# Editing an antibody Fv against ThiS

The target is the sulfur carrier protein ThiS from Hyphomicrobiales.

Target sequence: MALTVNGERRSLHARTPRELLAELELEGEFFAIAVNRRVITKARWNEAVLRDGDSVEIVTPRQGG

Starting Fv, numbered sequentially along each chain: VH: QVQLVQSGAEVKKPGASVKVSCKASGYTFSKKFIHWVRQAPGQRLEWMGDIAPLLNQTGYNQKFKGRVTITRDTSASTAYMELSSLRSEDTAVYYCARGFSGTFDSWGQGTLVTVSS VL: DIVMTQSPLSLPVTPGEPASISCRSRQSVDPDDDDTYFAWYLQKPGQSPQLLIYKISNRFSGVPDRFSGSGSGTDFTLKISRVEAEDVGVYYCFQRTPDITTFGGGTKLEIK

Structure prediction before any mutation:
Amino acid sequence: MALTVNGERRSLHARTPRELLAELELEGEFFAIAVNRRVITKARWNEAVLRDGDSVEIVTPRQGG
Amino acid sequence: QVQLVQSGAEVKKPGASVKVSCKASGYTFSKKFIHWVRQAPGQRLEWMGDIAPLLNQTGYNQKFKGRVTITRDTSASTAYMELSSLRSEDTAVYYCARGFSGTFDSWGQGTLVTVSS
Amino acid sequence: DIVMTQSPLSLPVTPGEPASISCRSRQSVDPDDDDTYFAWYLQKPGQSPQLLIYKISNRFSGVPDRFSGSGSGTDFTLKISRVEAEDVGVYYCFQRTPDITTFGGGTKLEIK
Repeated sequence: MALTVNGERRSLHARTPRELLAELELEGEFFAIAVNRRVITKARWNEAVLRDGDSVEIVTPRQGG
Repeated sequence: QVQLVQSGAEVKKPGASVKVSCKASGYTFSKKFIHWVRQAPGQRLEWMGDIAPLLNQTGYNQKFKGRVTITRDTSASTAYMELSSLRSEDTAVYYCARGFSGTFDSWGQGTLVTVSS
Repeated sequence: DIVMTQSPLSLPVTPGEPASISCRSRQSVDPDDDDTYFAWYLQKPGQSPQLLIYKISNRFSGVPDRFSGSGSGTDFTLKISRVEAEDVGVYYCFQRTPDITTFGGGTKLEIK
């Protein structure tokens, strides 16, 4: 499926936010994820469905200093 | 084969800054976090901060509050850690490490930074 | 802020015998929480740390099966079923959450 991740178009197989982090090799790091400008809570990362054409933003929720 | 090769040892005076480099190979550098960890002589390991592959976002240990700056140059597959306002207690071996499953799987060889008057 | 306490601080072992290293965290580690991680490292003399165990009990690639990790809540254990000379070094436990990233004080394993 085609997703836009942090503004870049990508061809990916992930169907959930959790699978997206795994496909991007980012498991075990800490993030906030939004799909189509709506934050997906971590509790929903295994159940929320990504659709072809979705816009996904992945950010670190806390910066030092 | 994943490798992280760090810049050489440095001797600094109190109040100076140091910038340590960490050149990565054997994987797609742009896809992984780089973390920085230090170890003073005879002491435990201490996490300093990290830099994300996504938008170069950084996170820092509050202990270092404003003295640490972590950057990267993706085109050179290199991460950097700069520590300013050096003190004698900053004498340590500084390591870079690659993120893996909530921990760190590949470590650089370490860079000794000695701060002495 | 989170204190991790390892015991013993020094562990002399006869080759071929088992060894056990304990780590206690002040903050509970939930193995079902995707934001809570626990690991073990070995730092051999003169070397960088190397990952042994991640997510409490998973052996990292290339780590011999004589190493095993276990635990829950605040108490964690690294076991070596048969110590070999190459196992000498300092063992560190490690905990990571969004709020903390911290190492234990270390346990020096020595051959007696």

Every structure and binding outcome here is a computer prediction, not a measurement.

## CDR-H1 and the target's Glu25

The first candidate puts proline in place of VH Lys32, which only grazes target Glu25. The modelled interface improves greatly, and this becomes the parent. Proline hardly touches Glu25 either, but its neighbour VH Lys31 now hydrogen-bonds to the backbone of target Glu23 and rests against Leu24 and Glu25, while VH Pro53 and Leu54 give up contacts. Proline restricts the backbone, so it probably helps by positioning the loop.

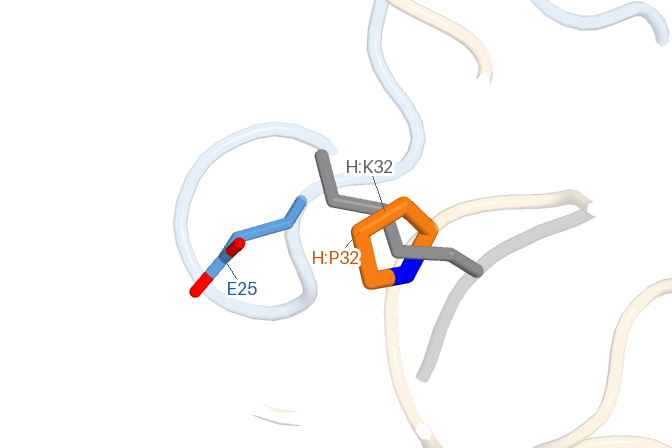
Proline in place of VH Lys32 beside target Glu25, with the old side chain gray, the new one orange and target residues blue. Throughout, dashed lines are the polar contacts of just the one model drawn; the text follows the consensus of the predictions, so the two can differ.

Next come lysine in place of VH Pro32 and proline in place of VH Thr58, which skims target Thr60, Arg62 and Gln63. The pair ranks far worse, with no reliable binding pose. Undoing the helpful proline is a plausible cause, though Pro58 could also distort CDR-H2.

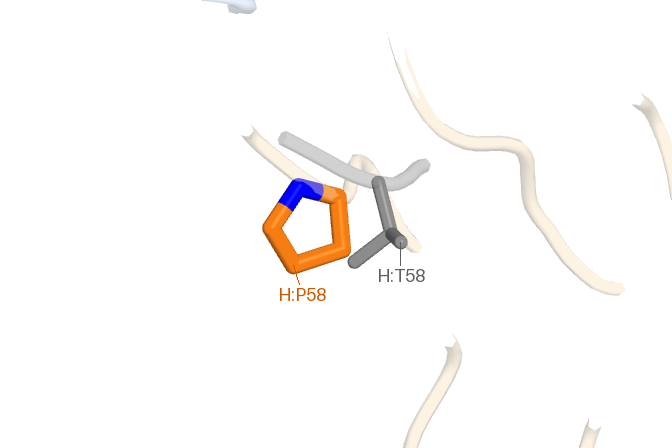
Proline in place of VH Thr58, with no target residue near enough to draw.

## Around the target's Gly28 and Phe30

VH Gly102 lies lightly against target Glu27 and Gly28, and VL Pro98 presses on target Phe30. A candidate with glutamate in place of the glycine and leucine in place of the proline is predicted to impair binding severely. It has no dependable pose, but an acid beside Glu27 could bring both crowding and repulsion.

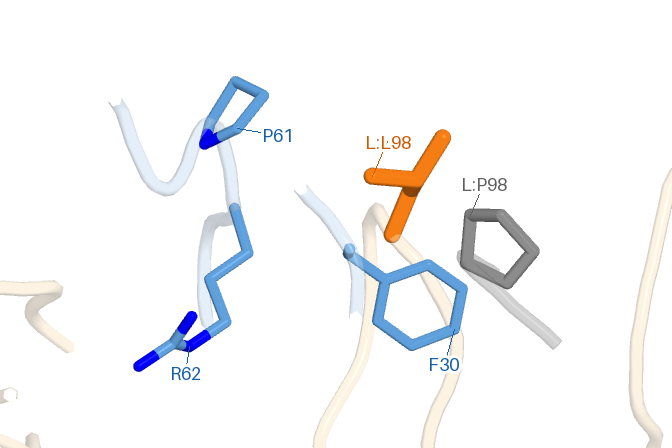
Leucine in place of VL Pro98, with target Phe30, Pro61 and Arg62.

Threonine goes in place of VL Tyr37, whose ring lies against target Gly28 and Phe30. This edit underperforms in silico. Threonine makes no steady contact, and hydrogen bonds from VL Asp34 to target Lys42 and VL Arg96 to target Gly28 disappear. VL Asp35 moves against Phe30, but apparently cannot substitute for the ring's reach and broad face.

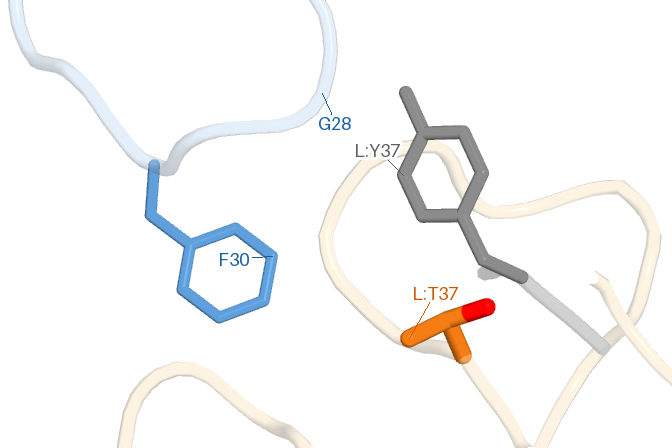
Threonine in place of VL Tyr37, with target Gly28 and Phe30.

Another candidate combines tyrosine in place of VH Gly99, which just brushes target Glu29, with isoleucine in place of VL Pro98, the Phe30 contact. It is inferior by the score. Tyrosine touches target Gly28 and Glu29 and hydrogen-bonds to the Gly28 backbone, and isoleucine reaches both Phe30 and Pro61. However, the same VL Asp34 and Arg96 hydrogen bonds vanish, so the added bulk may unsettle its neighbours.

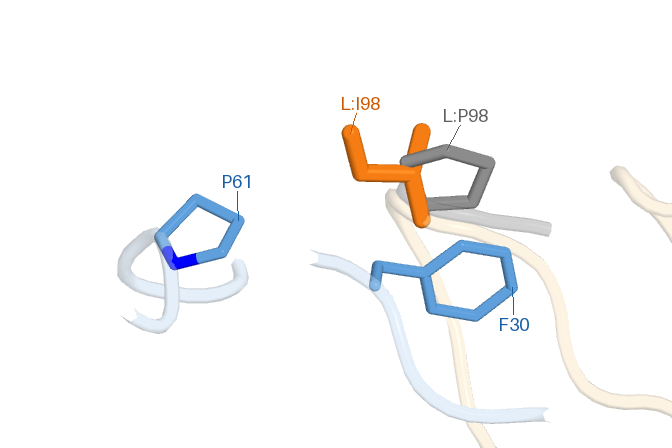
Isoleucine in place of VL Pro98, with target Phe30 and Pro61.

Now tryptophan goes in place of VH Ser101, in faint contact with target Glu27 and Gly28, and glutamate in place of VL Pro98, on Phe30. The candidate ranks better, and both edits carry forward. Trp101 lies against Glu27 and forms a backbone-to-backbone hydrogen bond with it, Glu98 spans Phe30 and Pro61, and VH Asp50 gains a salt bridge to target Arg62. These gains seem to outweigh losing the bond from VL Arg96 to Gly28, though neither edit can be credited alone.

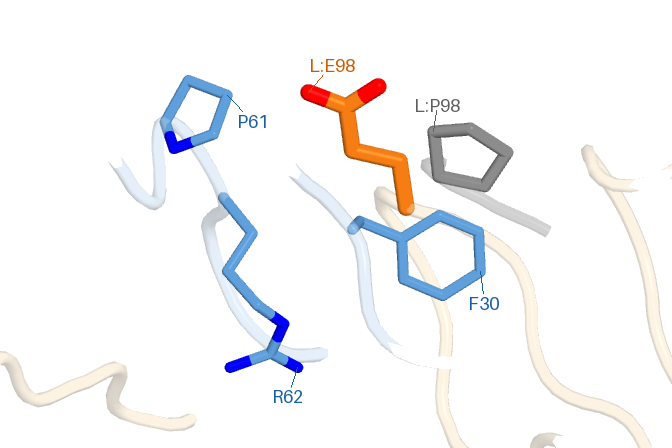
Glutamate in place of VL Pro98, with target Phe30, Pro61 and Arg62.

## CDR-H1 together with the CDR3 loops

VH Lys31 bonds to the target's Glu23 backbone and leans on Leu24 and Glu25, while VH Gly99 scarcely meets target Glu29. With tyrosine in place of Lys31 and glutamate in place of Gly99, the modelled interface deteriorates sharply. No trustworthy pose emerges. Removing a positive charge and adding a negative one probably suits this acidic stretch poorly.

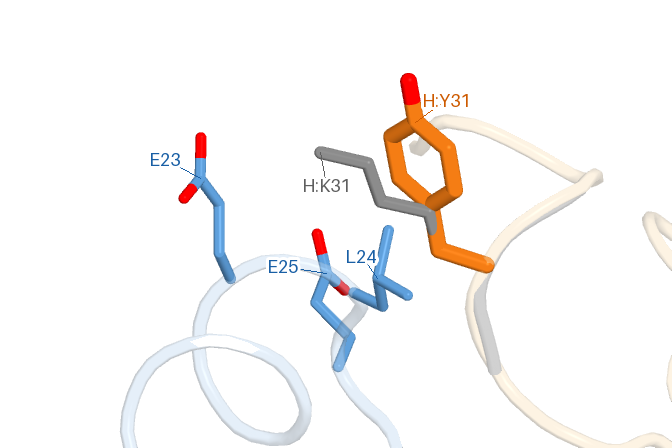
Tyrosine in place of VH Lys31, laid onto the parent's pose, with target Glu23, Leu24 and Glu25.

The following candidate has glutamine in place of VH Pro32, which now rests on target Glu25, and isoleucine in place of VH Gly102, at the fringe of Glu27 and Gly28. It ranks far worse, and its placement on ThiS is uncertain. Glutamine may loosen CDR-H1, or branched isoleucine may not fit where glycine did.

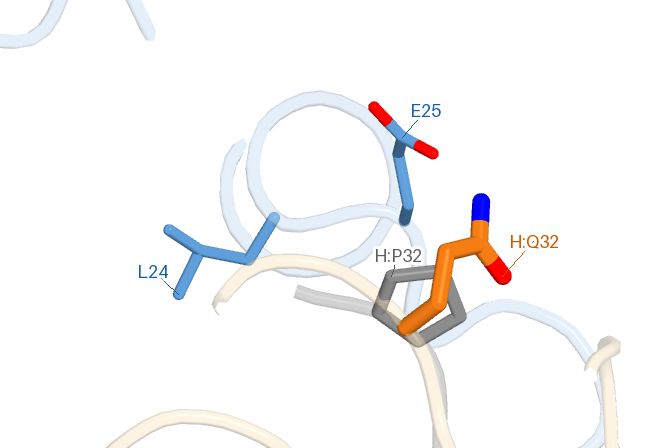
Glutamine in place of VH Pro32, laid onto the parent's pose, with target Leu24 and Glu25.

Two starting residues return together: lysine in place of VH Pro32, on target Glu25, and proline in place of VL Glu98, on target Phe30 and Pro61. The result is far inferior by the score. Pro98 keeps only Phe30, VH Lys31 loses its hold on target Glu23 to Glu25, and VH Pro53 and Leu54 regain their old contacts. This mirrors the first candidate, supporting the idea that Pro32 positions Lys31.

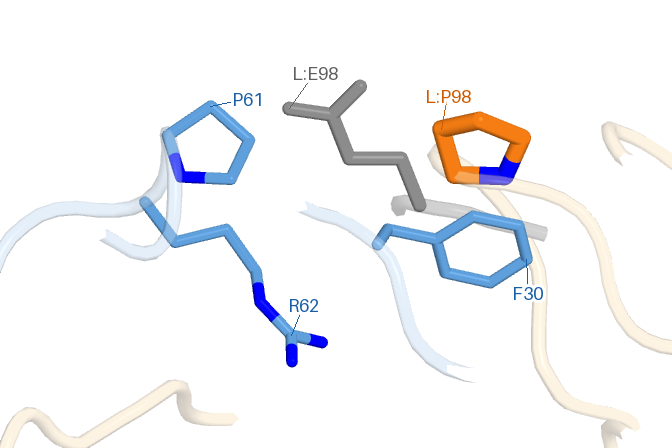
Proline in place of VL Glu98, with target Phe30, Pro61 and Arg62.

## CDR-H2 and the residues facing Glu29

VH Leu54 sits against target Arg10 and Leu24, and VL Asp35 forms a salt bridge with target Lys42. Tyrosine in place of Leu54, with leucine in place of Asp35, is predicted to impair binding greatly. Tyrosine adds a contact with target Val5 and a hydrogen bond to Arg10, but leucine barely reaches Lys42, and the bridge from VH Asp50 to target Arg62 also goes. The lost charge pairs may outweigh what the ring adds.

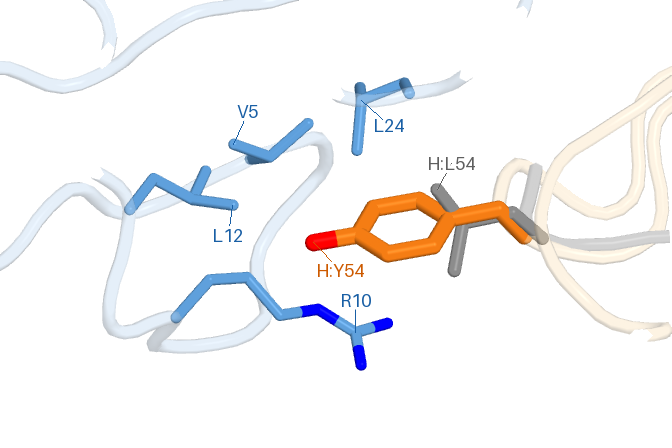
Tyrosine in place of VH Leu54, with target Val5, Arg10, Leu12 and Leu24.

VH Asp50 pairs with target Arg62 but lies near the like-charged Glu29, and VH Trp101 holds target Glu27. A candidate with asparagine in place of Asp50 and phenylalanine in place of Trp101 underperforms by a wide margin in silico. Asparagine removes the repulsion along with the salt bridge, while phenylalanine touches Glu27 without the backbone hydrogen bond. Either loss could matter.

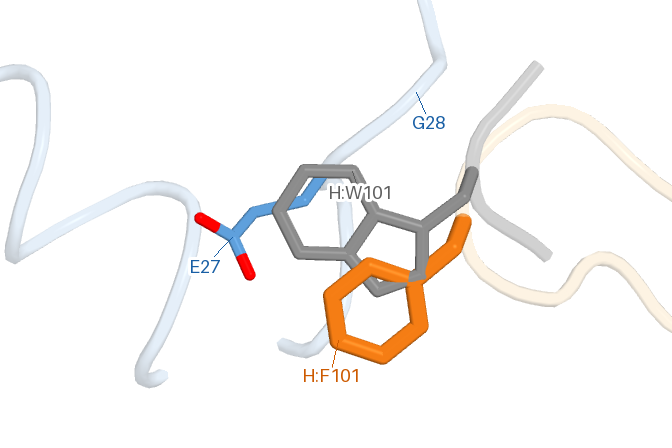
Phenylalanine in place of VH Trp101, with target Glu27 and Gly28.

Leucine goes in place of VH Phe33, which nestles among target Leu26, Glu29, Phe31 and Thr60, and serine in place of VH Gly59, which grazes target Arg62. The modelled interface deteriorates. Leucine retains only Glu29, and serine merely skims Thr60 and Pro61. VH Gln57 loses a hydrogen bond to Thr60, and VH Asp50 its bridge to Arg62. Leucine is probably too small to fill the ring's space.

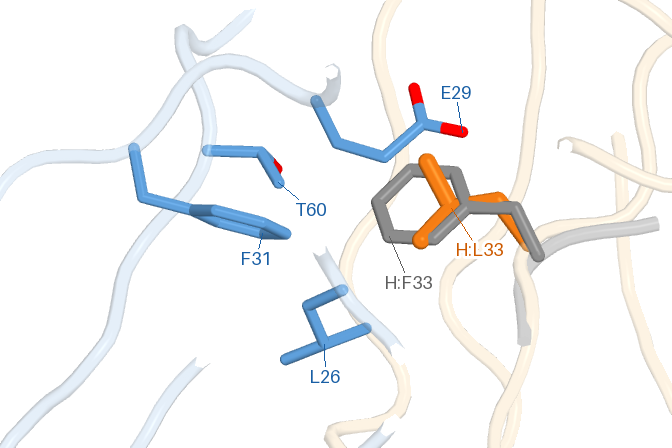
Leucine in place of VH Phe33, with target Leu26, Glu29, Phe31 and Thr60.

VH Gln57 hydrogen-bonds to the backbone of target Ile58 and to both the backbone and side chain of Thr60. Here leucine goes in its place, along with serine in place of VL Glu98, on target Phe30 and Pro61. This ranks worse. Leucine settles against target Phe31, Ile58 and Val59 without those bonds, serine loses Pro61, and the bridge to Arg62 drops out. Exposed backbone here likely prefers a polar partner.

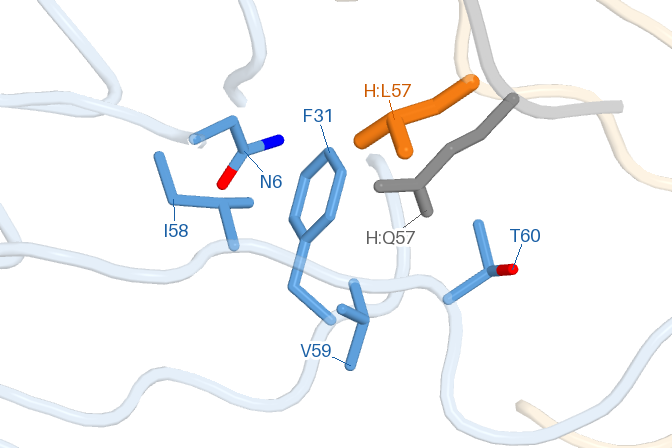
Leucine in place of VH Gln57, with target Asn6, Phe31, Ile58, Val59 and Thr60.

Target Glu29 takes a hydrogen bond from VH His35 and a salt bridge from VL Arg96, which also touches target Phe30 and lies near Arg62. With aspartate in place of His35 and lysine in place of Arg96, the candidate is far inferior by the score. Lysine keeps the bridge and the Phe30 contact, but aspartate turns a hydrogen bond into a meeting of negative charges, making it the likelier cause.

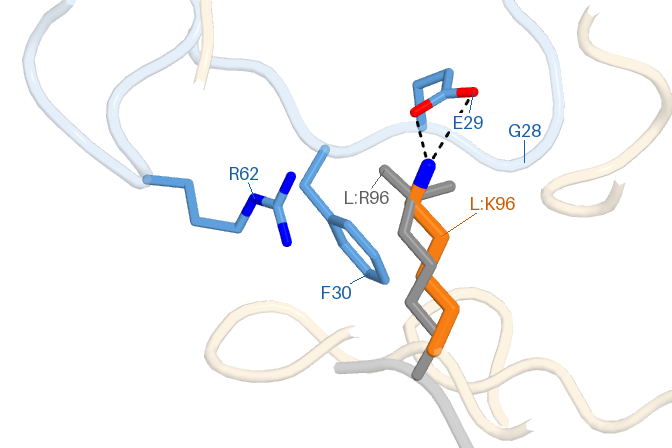
Lysine in place of VL Arg96, with target Gly28, Glu29, Phe30 and Arg62.

## Around the target's Leu24

Lysine goes in place of VH Leu54, against target Arg10 and Leu24, and valine in place of VL Thr101, which barely meets target Arg62. The pair is predicted to impair binding severely, and no convincing pose remains. A positive charge beside Arg10 may be unwelcome, though valine's share is unknown.

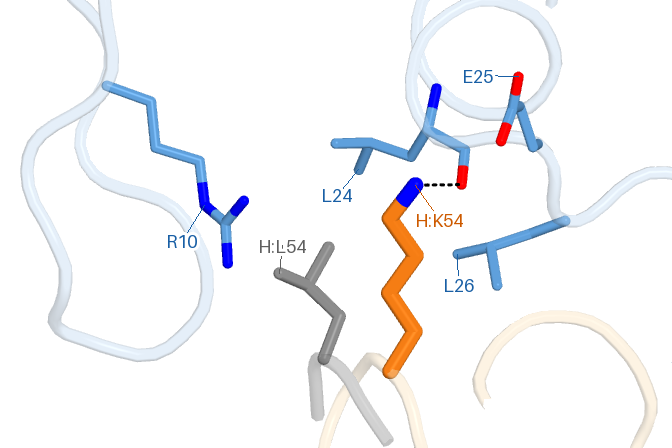
Lysine in place of VH Leu54, with target Arg10, Leu24, Glu25 and Leu26.

One position along, tryptophan goes in place of VH Leu55, which touches only target Ile58, while serine returns in place of VH Trp101, on target Glu27. This candidate outperforms the parent in silico and replaces it. Trp55 spreads across target Asn6, Leu24, Leu26 and Ile58, plausibly covering a largely hydrophobic patch that leucine left open. Ser101 keeps the backbone bond to Glu27, so that bond needs no large ring. The bridge from VH Asp50 to target Arg62 is lost, and so appears dispensable.

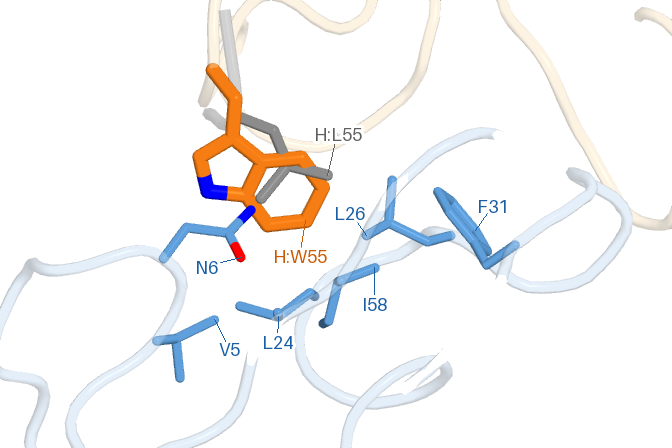
Tryptophan in place of VH Leu55, with target Val5, Asn6, Leu24, Leu26, Phe31 and Ile58.

The next candidate has leucine in place of VH Lys31, the partner of target Glu23, Leu24 and Glu25, and lysine in place of VL Arg96, on target Glu29 and Phe30. The modelled interface deteriorates. Lys96 preserves both contacts and adds a hydrogen bond to the target's Gly28 backbone. Leu31 loses the bond to Glu23, and VH Leu54 slips off Leu24, which points toward the VH edit.

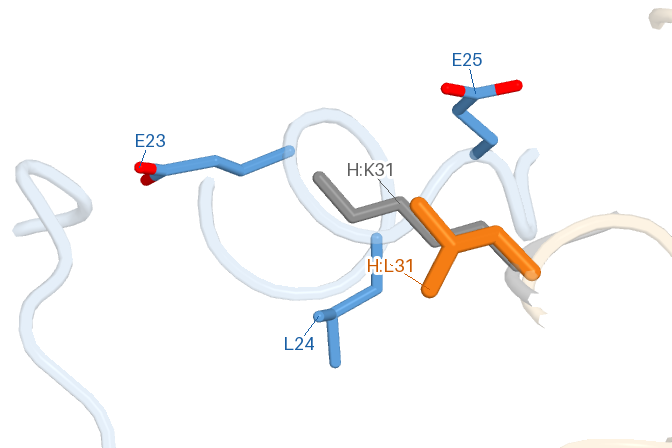
Leucine in place of VH Lys31, with target Glu23, Leu24 and Glu25.

Leucine in place of VH Lys31 is then tried alone, at the same contact with target Glu23 to Glu25. It too ranks worse. Leucine still touches Leu24 and Glu25, but the Glu23 bond and VH Leu54's contact with Leu24 are again missing. This edit is therefore costly by itself, probably because leucine offers neither a side-chain hydrogen-bond donor nor a positive charge.

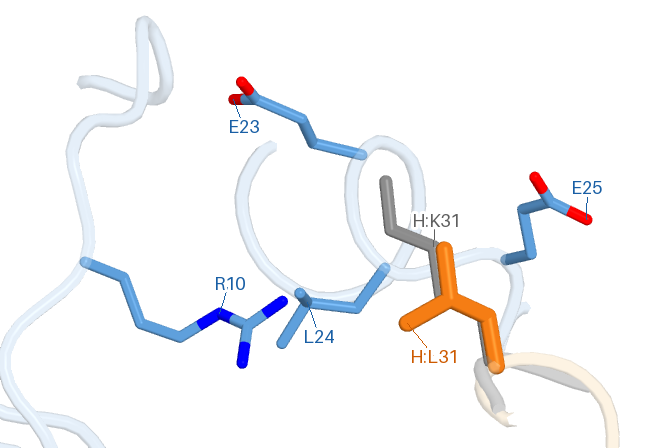
Leucine in place of VH Lys31, with target Arg10, Glu23, Leu24 and Glu25.

## The whole interface

The best design carries VH Pro32, VH Trp55 and VL Glu98. It ranks far better than the start, with a confidently predicted interface.

Its sequence: VH: QVQLVQSGAEVKKPGASVKVSCKASGYTFSKPFIHWVRQAPGQRLEWMGDIAPLWNQTGYNQKFKGRVTITRDTSASTAYMELSSLRSEDTAVYYCARGFSGTFDSWGQGTLVTVSS VL: DIVMTQSPLSLPVTPGEPASISCRSRQSVDPDDDDTYFAWYLQKPGQSPQLLIYKISNRFSGVPDRFSGSGSGTDFTLKISRVEAEDVGVYYCFQRTEDITTFGGGTKLEIK

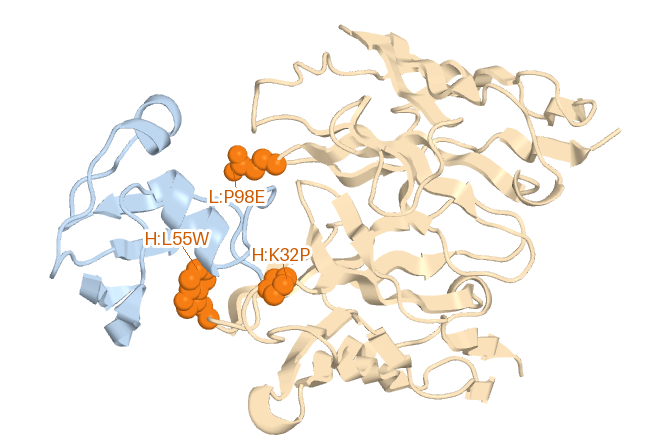
The final complex, with ThiS pale blue, the Fv pale orange and side chains that differ from the start as orange spheres.

The predictions favor a binder that grips the target from Glu23 to Phe31. The clearest evidence, from single edits, supports a rigid proline at VH 32, a positive hydrogen-bond donor at VH 31 facing target Glu23, and an aromatic ring at VL 37 against target Gly28 and Phe30.

Paired edits suggest the rest. Large aromatics suit VH 33, near target Leu26 and Phe31, and VH 55, over target Leu24, Leu26 and Ile58. Target Glu29 is served by a donor at VH 35 and a positive charge at VL 96, Thr60 by polar VH Gln57, and Arg18 and Lys42 by acidic VL Asp34 and Asp35. VL Glu98 reaches across Phe30 and Pro61, while a small serine suffices for VH 101's backbone bond to Glu27.

The predictions argue against new acids near target Glu27 and Glu29, a positive charge beside Arg10, bulk at VH Gly99 or Gly102, and trading established hydrogen bonds or salt bridges for hydrophobic contact alone.